# Designing a nanobody against Gar1

The target is the H/ACA RNA-protein complex protein Gar1 from the TACK group of archaea.

Target sequence: MRKIGRIEKVTRSRNFLVKAEGVIFSDPKDAPILSEDLRMLGIVRDVIGPVDSPYLLVKILVPLDKASEFVGKDVYMPSSKKEWRTLSEKIKREF

Starting nanobody, numbered sequentially rather than by an antibody scheme: QVQLQESGGGLVQPGGSLRLSCAASGLTIELKTMSWYRQAPGKERELVATTYPLGGSTQYADSVKGRFTISRDNAKNTVSLQMNSLKPEDTAVYYCNLVIYYGDRRRDYWGQGTQVTVSS

Here is the predicted structure of the unmutated complex.
């Protein structure tokens, strides 16, 4: 898990706009976006904006009436698909 | 079976210290939000302290800031609450809490509670 950026706003198209922290080294499309308490907030749909100041366009998966509560929050992404798969299976067993 | 067991409660004089511990079984506490709550007689249960799994951040109720410290030990699968400069108003049953999110569902796990009594 790494801090990928911060939610800047909710868009009209029902996405979070996430200002990325630093350089995006691999294609993050379809990556989960998690809160600091490991709640799944959304899924990356696209990387937009300037190369040196990228944004993630994230499809919102929380109720839209609660989405604004996450504006200004730091968000996290698994470092790999394998890390996410391993975590997801563990959460399922523990739940 | 997820279980949380608190320990370390007791009777202490004002200004004293106690260290509460919460041992978890049936899961690892790594990557889980862990909290301490307390409930005094005739009052609602209130949040005391939280430790988040990502970013290493913690939160405290205003009434305990600077006096209480939450910490986790992933190797021992425990979360602790160091309580210093205790006051009579800290008297309560203290509960350990763990939260798991799965999809759009949330599940809380609670310990049985441990009594802390601060009295001269």
């Amino acid at each position: 898990m790494r801090k990928i950026g911060r939610i800047e706003k909710v868009t009209r198209s029902r996405n979070f706009l996430v200002k990325a922290e630093g350089v995006i080294f691999s294609d993050p499309k379809d990556a989960p976006i998690l809160s600091e308490d490991l709640r799944m907030l959304g899924i990356v749909r696209d990387v937009i904006g300037p190369v040196d100041s990228p944004y993630l366009l994230v499809k919102i998966l929380v109720p839209l009436d609660k989405a604004s509560e996450f504006v200004g929050k730091d968000v996290y992404m698994p470092s790999s698909k394998k890390e996410w798969r391993t975590l997801s299976e563990k959460i399922k067993r523990e739940f | 079976q997820v279980q949380l067991q608190e320990s370390g409660g007791g009777l202490v004089q004002p200004g004293g210290s106690l260290r509460l511990s919460c041992a978890a079984s049936g899961l690892t506490i790594e990557l889980k939000t862990m909290s301490w709550y307390r409930q005094a007689p005739g009052k609602e249960r209130e949040l005391v302290a939280t430790t988040y799994p990502l970013g290493g951040s913690t939160q405290y109720a205003d009434s305990v800031k600077g006096r209480f410290t939450i910490s986790r030990d992933n190797a021992k699968n425990t979360v602790s609450l160091q309580m210093n400069s205790l006051k009579p108003e800290d008297t309560a049953v203290y509960y350990c809490n763990l939260v798991i999110y799965y999809g759009d569902r949330r599940r809380d796990y609670w310990g049985q509670g441990t009594q802390v009594t601060v009295s001269s």

Every structure and binding outcome here comes from prediction, not measurement.

## CDR3 and the target's C-terminal end

Problem: The first design swaps binder valine 99 to arginine in CDR3. Val99 has no steady contact with Gar1. What happens?

Solution: Predicted binding is unchanged, so the starting nanobody remains the running best. Arg99 makes no lasting contact either.

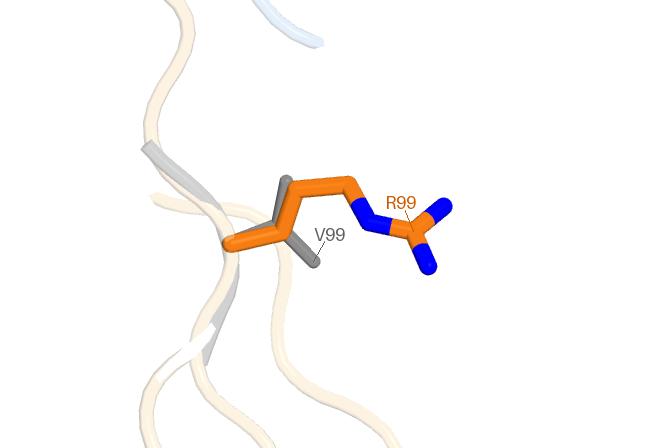
Valine 99 to arginine, old side chain gray and new orange, with no target residue (blue elsewhere) near enough to draw. Throughout, dashed lines are the polar contacts of just the one model drawn; the discussion ignores those that don't recur across predictions.

Problem: Binder Ile100 rests against Gar1 Glu94 and Phe95. How does isoleucine 100 to arginine fare?

Solution: It underperforms in silico and is dropped. Arg100 hydrogen-bonds to both residues' backbones, and binder Glu30 and Leu31 reach Gar1 Lys90. However, binder Leu27 loses Gar1 Glu94 and binder Thr28 loses its hydrogen bonds, which may outweigh those gains.

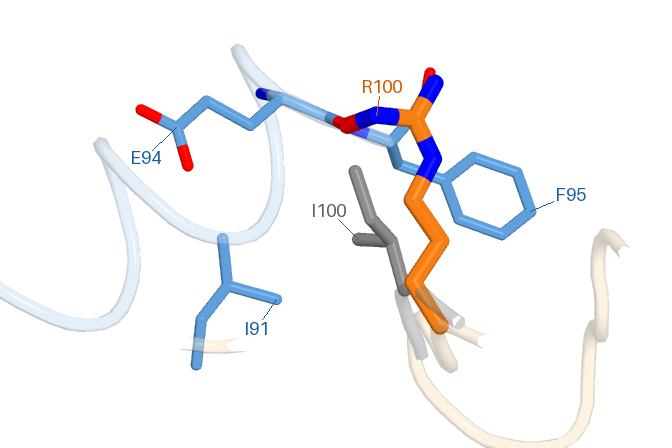
Isoleucine 100 to arginine, with Gar1 Ile91, Glu94 and Phe95.

Problem: Binder Arg105 lies against Gar1 Phe95. What does arginine 105 to lysine do?

Solution: The swap is predicted to be tolerated but is not kept. Lysine, also long and positive, makes the same contact.

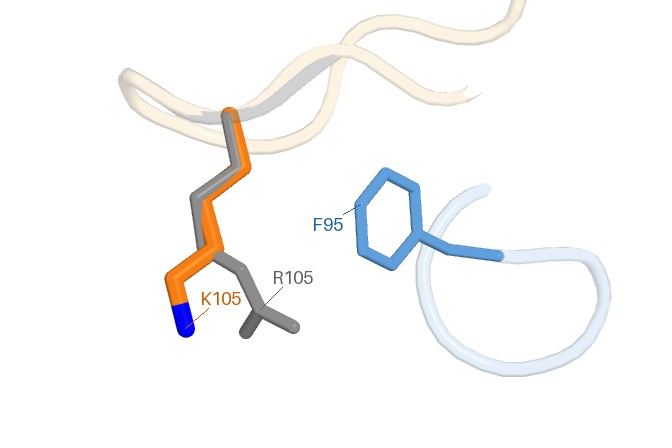
Arginine 105 to lysine, with Gar1 Phe95.

## CDR1 and CDR2 around Gar1 Leu38

Problem: In CDR2, binder Pro53 touches the Gar1 loop at Glu36, Asp37 and Leu38. What follows from proline 53 to tyrosine?

Solution: Predicted binding is reduced, and the swap is discarded. Tyr53 only grazes Gar1 Glu36, and binder Leu54 loses its backbone hydrogen bond to that residue. The ring is probably too bulky here.

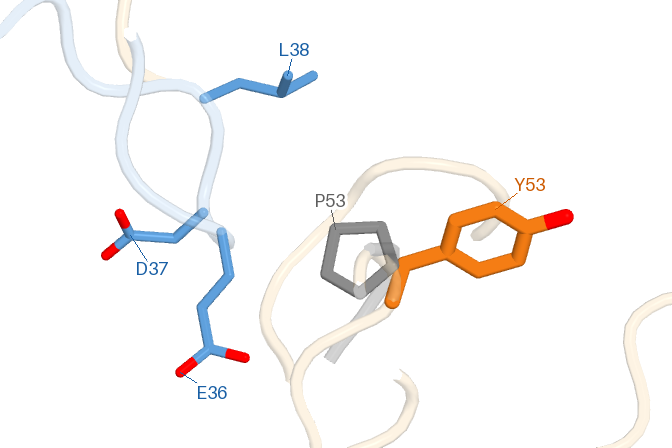
Proline 53 to tyrosine, with Gar1 Glu36, Asp37 and Leu38.

Problem: In CDR1, binder Leu27 touches Gar1 Glu94, and binder Leu31 touches Gar1 Leu38. How does leucine 27 to glutamate plus leucine 31 to glutamate fare?

Solution: The calculation strongly disfavors the pair, and neither is kept. The nanobody can no longer be placed reliably. Negative charges beside an acidic and a hydrophobic residue could explain this, though neither swap can be singled out.

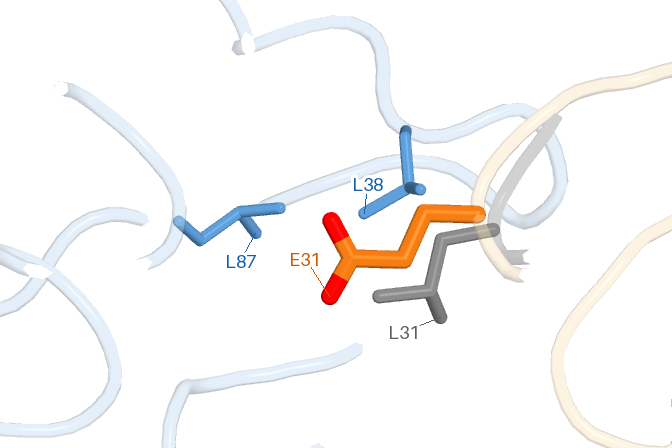
Leucine 31 to glutamate, overlaid on the earlier pose, with Gar1 Leu38 and Leu87.

Problem: What about leucine 31 to phenylalanine, at the same binder contact with Gar1 Leu38?

Solution: Predicted binding is improved, making this the running best. Phe31 touches Gar1 Leu87 as well as Leu38, although binder Pro53 loses the latter. The larger hydrophobic side chain seems to bridge the two leucines.

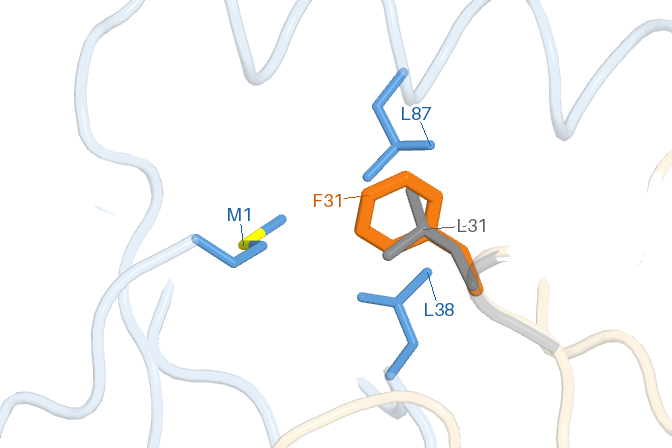
Leucine 31 to phenylalanine, with Gar1 Met1, Leu38 and Leu87.

## Along the Gar1 helix

Problem: Binder Thr28 in CDR1 hydrogen-bonds to Gar1 Lys90 and makes a backbone hydrogen bond to Gar1 Glu94. What does threonine 28 to isoleucine do?

Solution: The modelled interaction gets weaker, so threonine stays. Ile28 hardly reaches either partner, suggesting that the hydroxyl helps hold this loop against the helix.

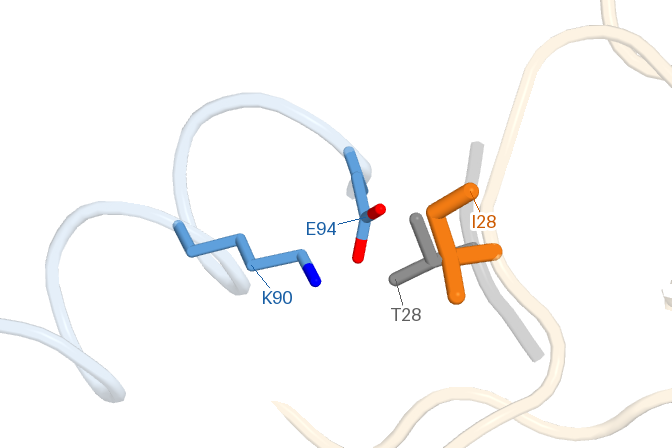
Threonine 28 to isoleucine, with Gar1 Lys90 and Glu94.

Problem: Binder Tyr102 in CDR3 lies across Gar1 Ile91, Lys92 and Phe95. How does tyrosine 102 to phenylalanine compare?

Solution: Predicted binding is unchanged, and the running best stands. Phe102 keeps the same partners, so the ring appears to matter more than the hydroxyl.

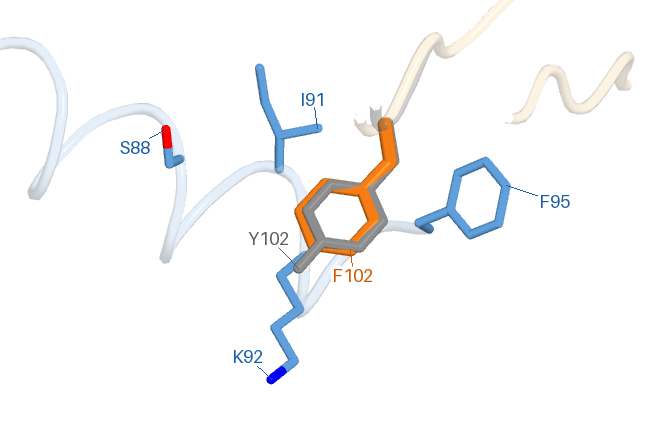
Tyrosine 102 to phenylalanine, with Gar1 Ile91, Lys92 and Phe95.

Problem: Binder Lys32 in CDR1 forms a salt bridge with Gar1 Glu94, close to the like charge of Gar1 Lys90. What follows from lysine 32 to arginine?

Solution: The swap is predicted to be very damaging and is rejected. Arg32 retains the salt bridge and no longer sits close to Gar1 Lys90, so the contacts do not explain the loss.

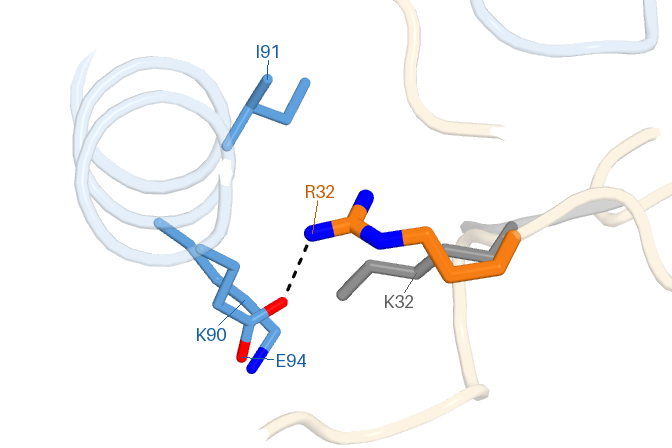
Lysine 32 to arginine, with Gar1 Lys90, Ile91 and Glu94.

## CDR2 and the acidic loop

Problem: Binder Tyr52 leans on Gar1 Glu36 and Asp37. What happens with tyrosine 52 to phenylalanine?

Solution: The design performs about equally in silico, and tyrosine stays. Phe52 touches the same residues, so the hydroxyl seems dispensable.

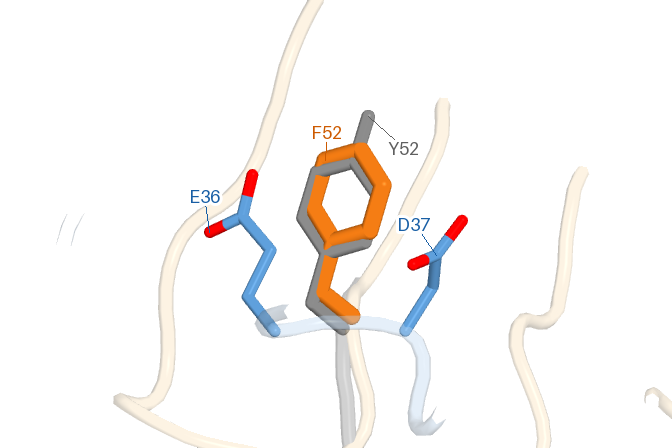
Tyrosine 52 to phenylalanine, with Gar1 Glu36 and Asp37.

Problem: Binder Pro53 now touches Gar1 Glu36 and Asp37. How does proline 53 to alanine fare?

Solution: It outperforms the running best in silico and is carried forward with Phe31. Ala53 keeps Gar1 Asp37 and forms a backbone-to-backbone hydrogen bond with Gar1 Glu36, plausibly because alanine has the amide hydrogen that proline lacks. Binder Thr33 gains a hydrogen bond to Gar1 Asp37 and binder Lys32 meets Gar1 Ile91, while binder Phe31 leaves Gar1 Leu38.

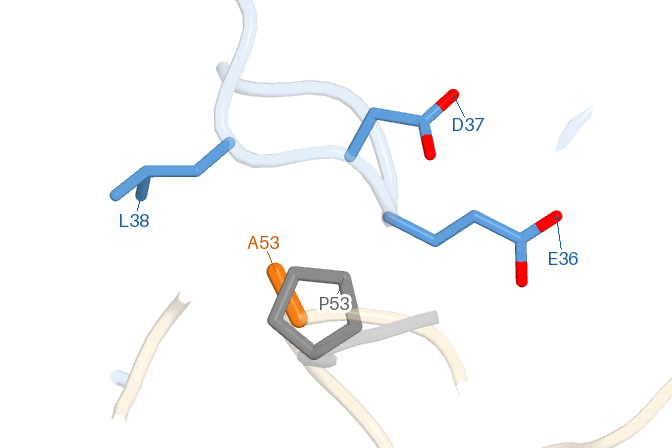
Proline 53 to alanine, with Gar1 Glu36, Asp37 and Leu38.

Problem: Binder Leu54 sits among Gar1 Met1, Glu36, Leu38 and Tyr76, its backbone hydrogen-bonded to that of Glu36. What does leucine 54 to phenylalanine do?

Solution: Predicted binding is reduced, so leucine stays. Phe54 misses Gar1 Leu38, binder positions 53 and 54 lose their backbone bonds to Gar1 Glu36, and binder Lys32 leaves Gar1 Ile91. A rigid ring may fit this site poorly.

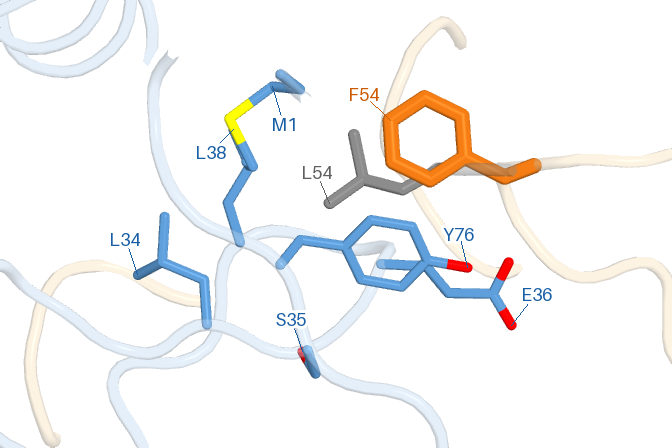
Leucine 54 to phenylalanine, with Gar1 Met1, Glu36, Leu38 and Tyr76.

Problem: Starting from those same binder Leu54 contacts, what does leucine 54 to tyrosine do?

Solution: The modelled interaction gets much weaker, and the design is dropped. Tyr54 keeps the backbone bond to Gar1 Glu36, hydrogen-bonds to the Gar1 Met1 backbone and reaches Gar1 Arg2, but stops packing against Gar1 Glu36 and Leu38. Binder Phe31 and Ala53 pick up that leucine, and binder Lys32 again leaves Gar1 Ile91. Neither ring seems to sit where Leu54 does, though why tyrosine costs more is unclear.

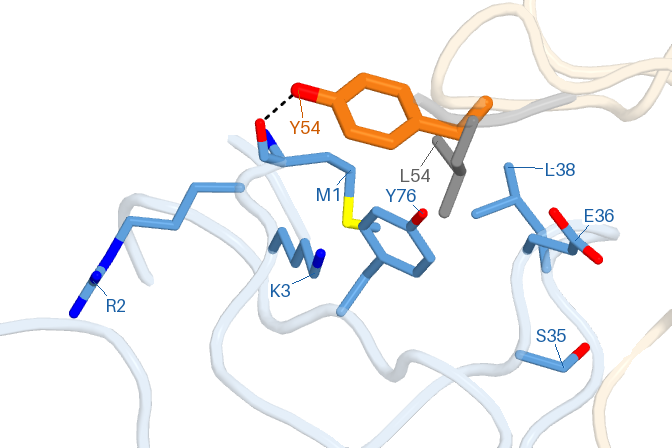
Leucine 54 to tyrosine, with Gar1 Met1, Arg2, Glu36, Leu38 and Tyr76.

## The CDR3 tip and its flank

Problem: Binder Arg107 lies against Gar1 Phe95 and hydrogen-bonds to its backbone. How does arginine 107 to tyrosine compare?

Solution: The calculation disfavors it, and arginine stays. Tyr107 keeps the packing but loses the hydrogen bond. Binder Lys32, Ile100 and Tyr102 also lose helix contacts, apparently outweighing a new bond from binder Thr28 to Gar1 Glu94.

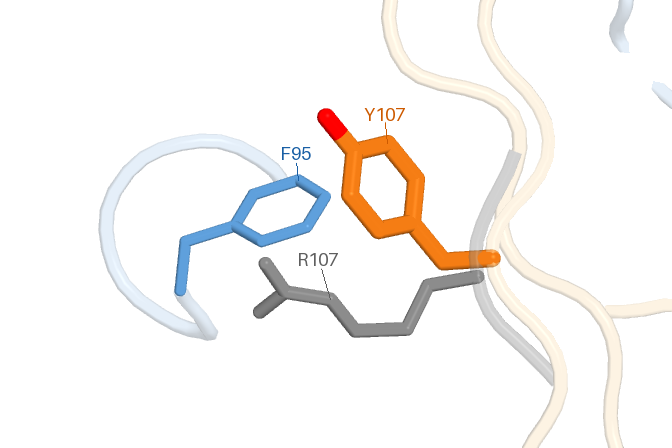
Arginine 107 to tyrosine, with Gar1 Phe95.

Problem: Binder Gly103 and Asp104 make no consistent target contact. What follows from glycine 103 to leucine plus aspartate 104 to threonine?

Solution: The modelled interaction gets stronger, and both swaps join the running best. Leu103 rests on Gar1 Trp84 and forms a backbone-to-backbone hydrogen bond with Gar1 Met40, while Thr104 brushes Gar1 Met40 and Leu61. Binder Thr28 adds a bond to Gar1 Glu94, and binder Lys32 leaves Gar1 Ile91. The enlarged interface probably helps, but the credit belongs to the pair.

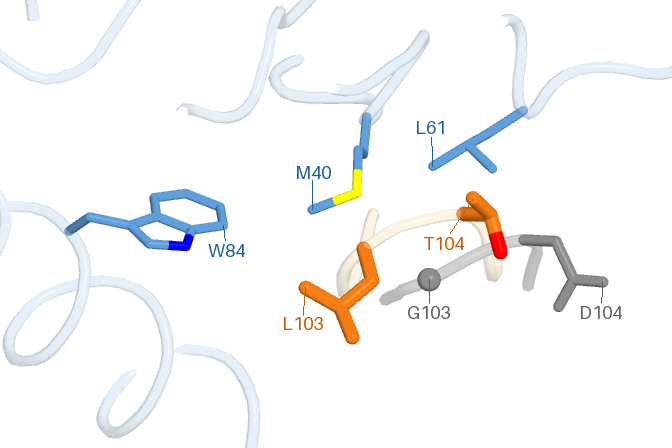
Glycine 103 to leucine and aspartate 104 to threonine, with Gar1 Met40, Leu61 and Trp84.

Problem: Binder Arg105 still touches Gar1 Phe95. What happens with arginine 105 to methionine?

Solution: The swap is predicted to be tolerated but is not adopted. Met105 preserves the contact, and binder Tyr101 reaches Gar1 Leu38. Charge seems unnecessary at position 105.

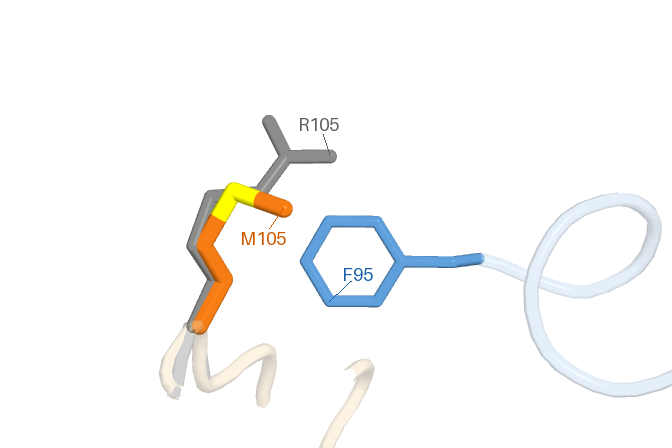
Arginine 105 to methionine, with Gar1 Phe95.

## Across the binding loops

Problem: Binder Ala53 bonds to Gar1 Glu36 and touches Asp37 beside it, while binder Leu103 engages Gar1 Met40 and Trp84. How does alanine 53 to proline plus leucine 103 to isoleucine fare?

Solution: The design underperforms in silico and is set aside. Pro53 lacks alanine's backbone bond and binder Thr33 loses Gar1 Asp37, although binder Phe31 regains Gar1 Leu38. Ile103 keeps its backbone bond but lies against Gar1 Met40 instead of Trp84. The earlier comparison with alanine suggests that proline contributes, while isoleucine's share is unknown.

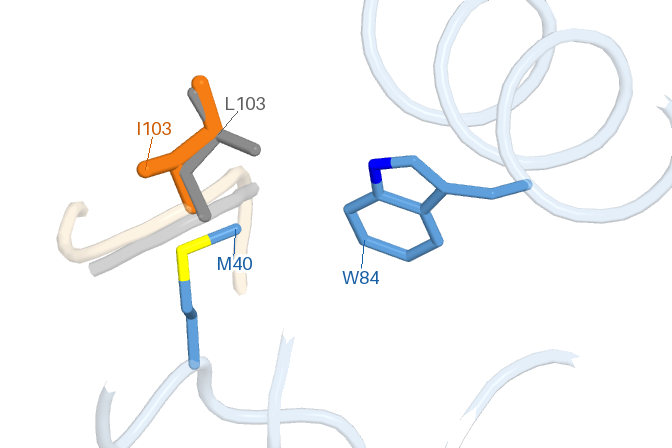
Leucine 103 to isoleucine, with Gar1 Met40 and Trp84.

Problem: Binder Lys32 pairs with Gar1 Glu94, and binder Ala53 meets Gar1 Glu36 and Asp37. What follows from lysine 32 to glutamine plus alanine 53 to lysine?

Solution: Predicted binding is greatly reduced, and neither swap is kept. No reliable binding arrangement emerges. Removing the salt bridge, crowding position 53, or both could be responsible.

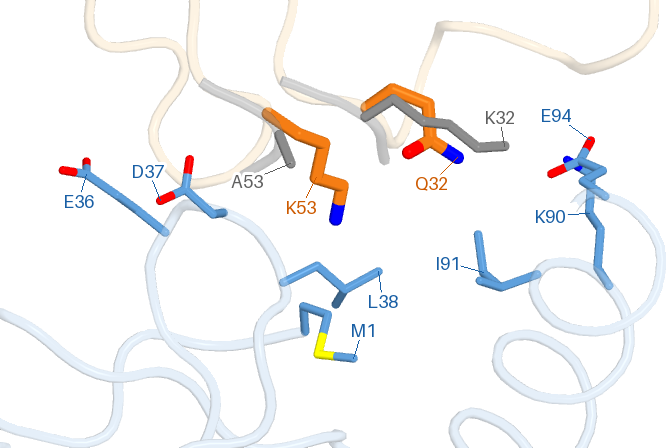
Lysine 32 to glutamine and alanine 53 to lysine, overlaid on the earlier pose, with Gar1 Glu36, Asp37, Lys90 and Glu94.

## The whole interface

The best design overall carries leucine 31 to phenylalanine, proline 53 to alanine, glycine 103 to leucine and aspartate 104 to threonine. It far outperforms the start in silico, with a confidently predicted interface.

Final sequence: QVQLQESGGGLVQPGGSLRLSCAASGLTIEFKTMSWYRQAPGKERELVATTYALGGSTQYADSVKGRFTISRDNAKNTVSLQMNSLKPEDTAVYYCNLVIYYLTRRRDYWGQGTQVTVSS

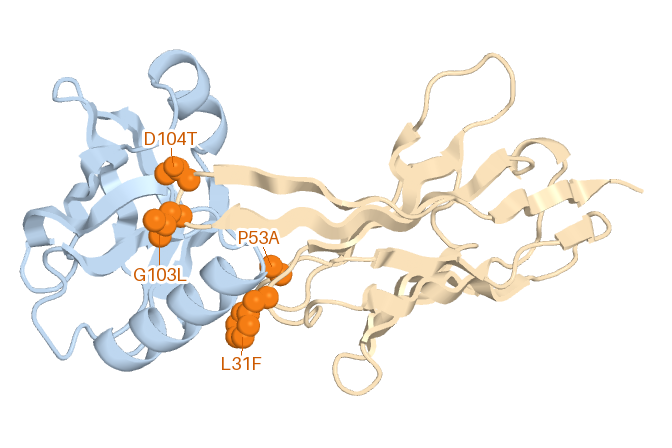
The final complex, with Gar1 pale blue, the binder pale orange and side chains that differ from the start as orange spheres.

Along Gar1's helix and C-terminal end, the predictions favor a binder with hydrophobic Phe31 and Ile100, an aromatic ring at 102, hydrogen-bonding Thr28 and Arg107, and salt-bridging Lys32. Position 105 accepts arginine, lysine or methionine.

At the target's acidic loop, they favor a ring at binder position 52, a small residue with a free backbone amide at 53, and leucine at 54. Binder Leu103 and Thr104, as a pair, extend the interface to Gar1 Met40 and Trp84.

The predictions argue against bulk at binder position 53, rings at 54, arginine at 32 or 100, glutamates at 27 and 31 together, and giving up the hydrogen bonds at 28 or 107.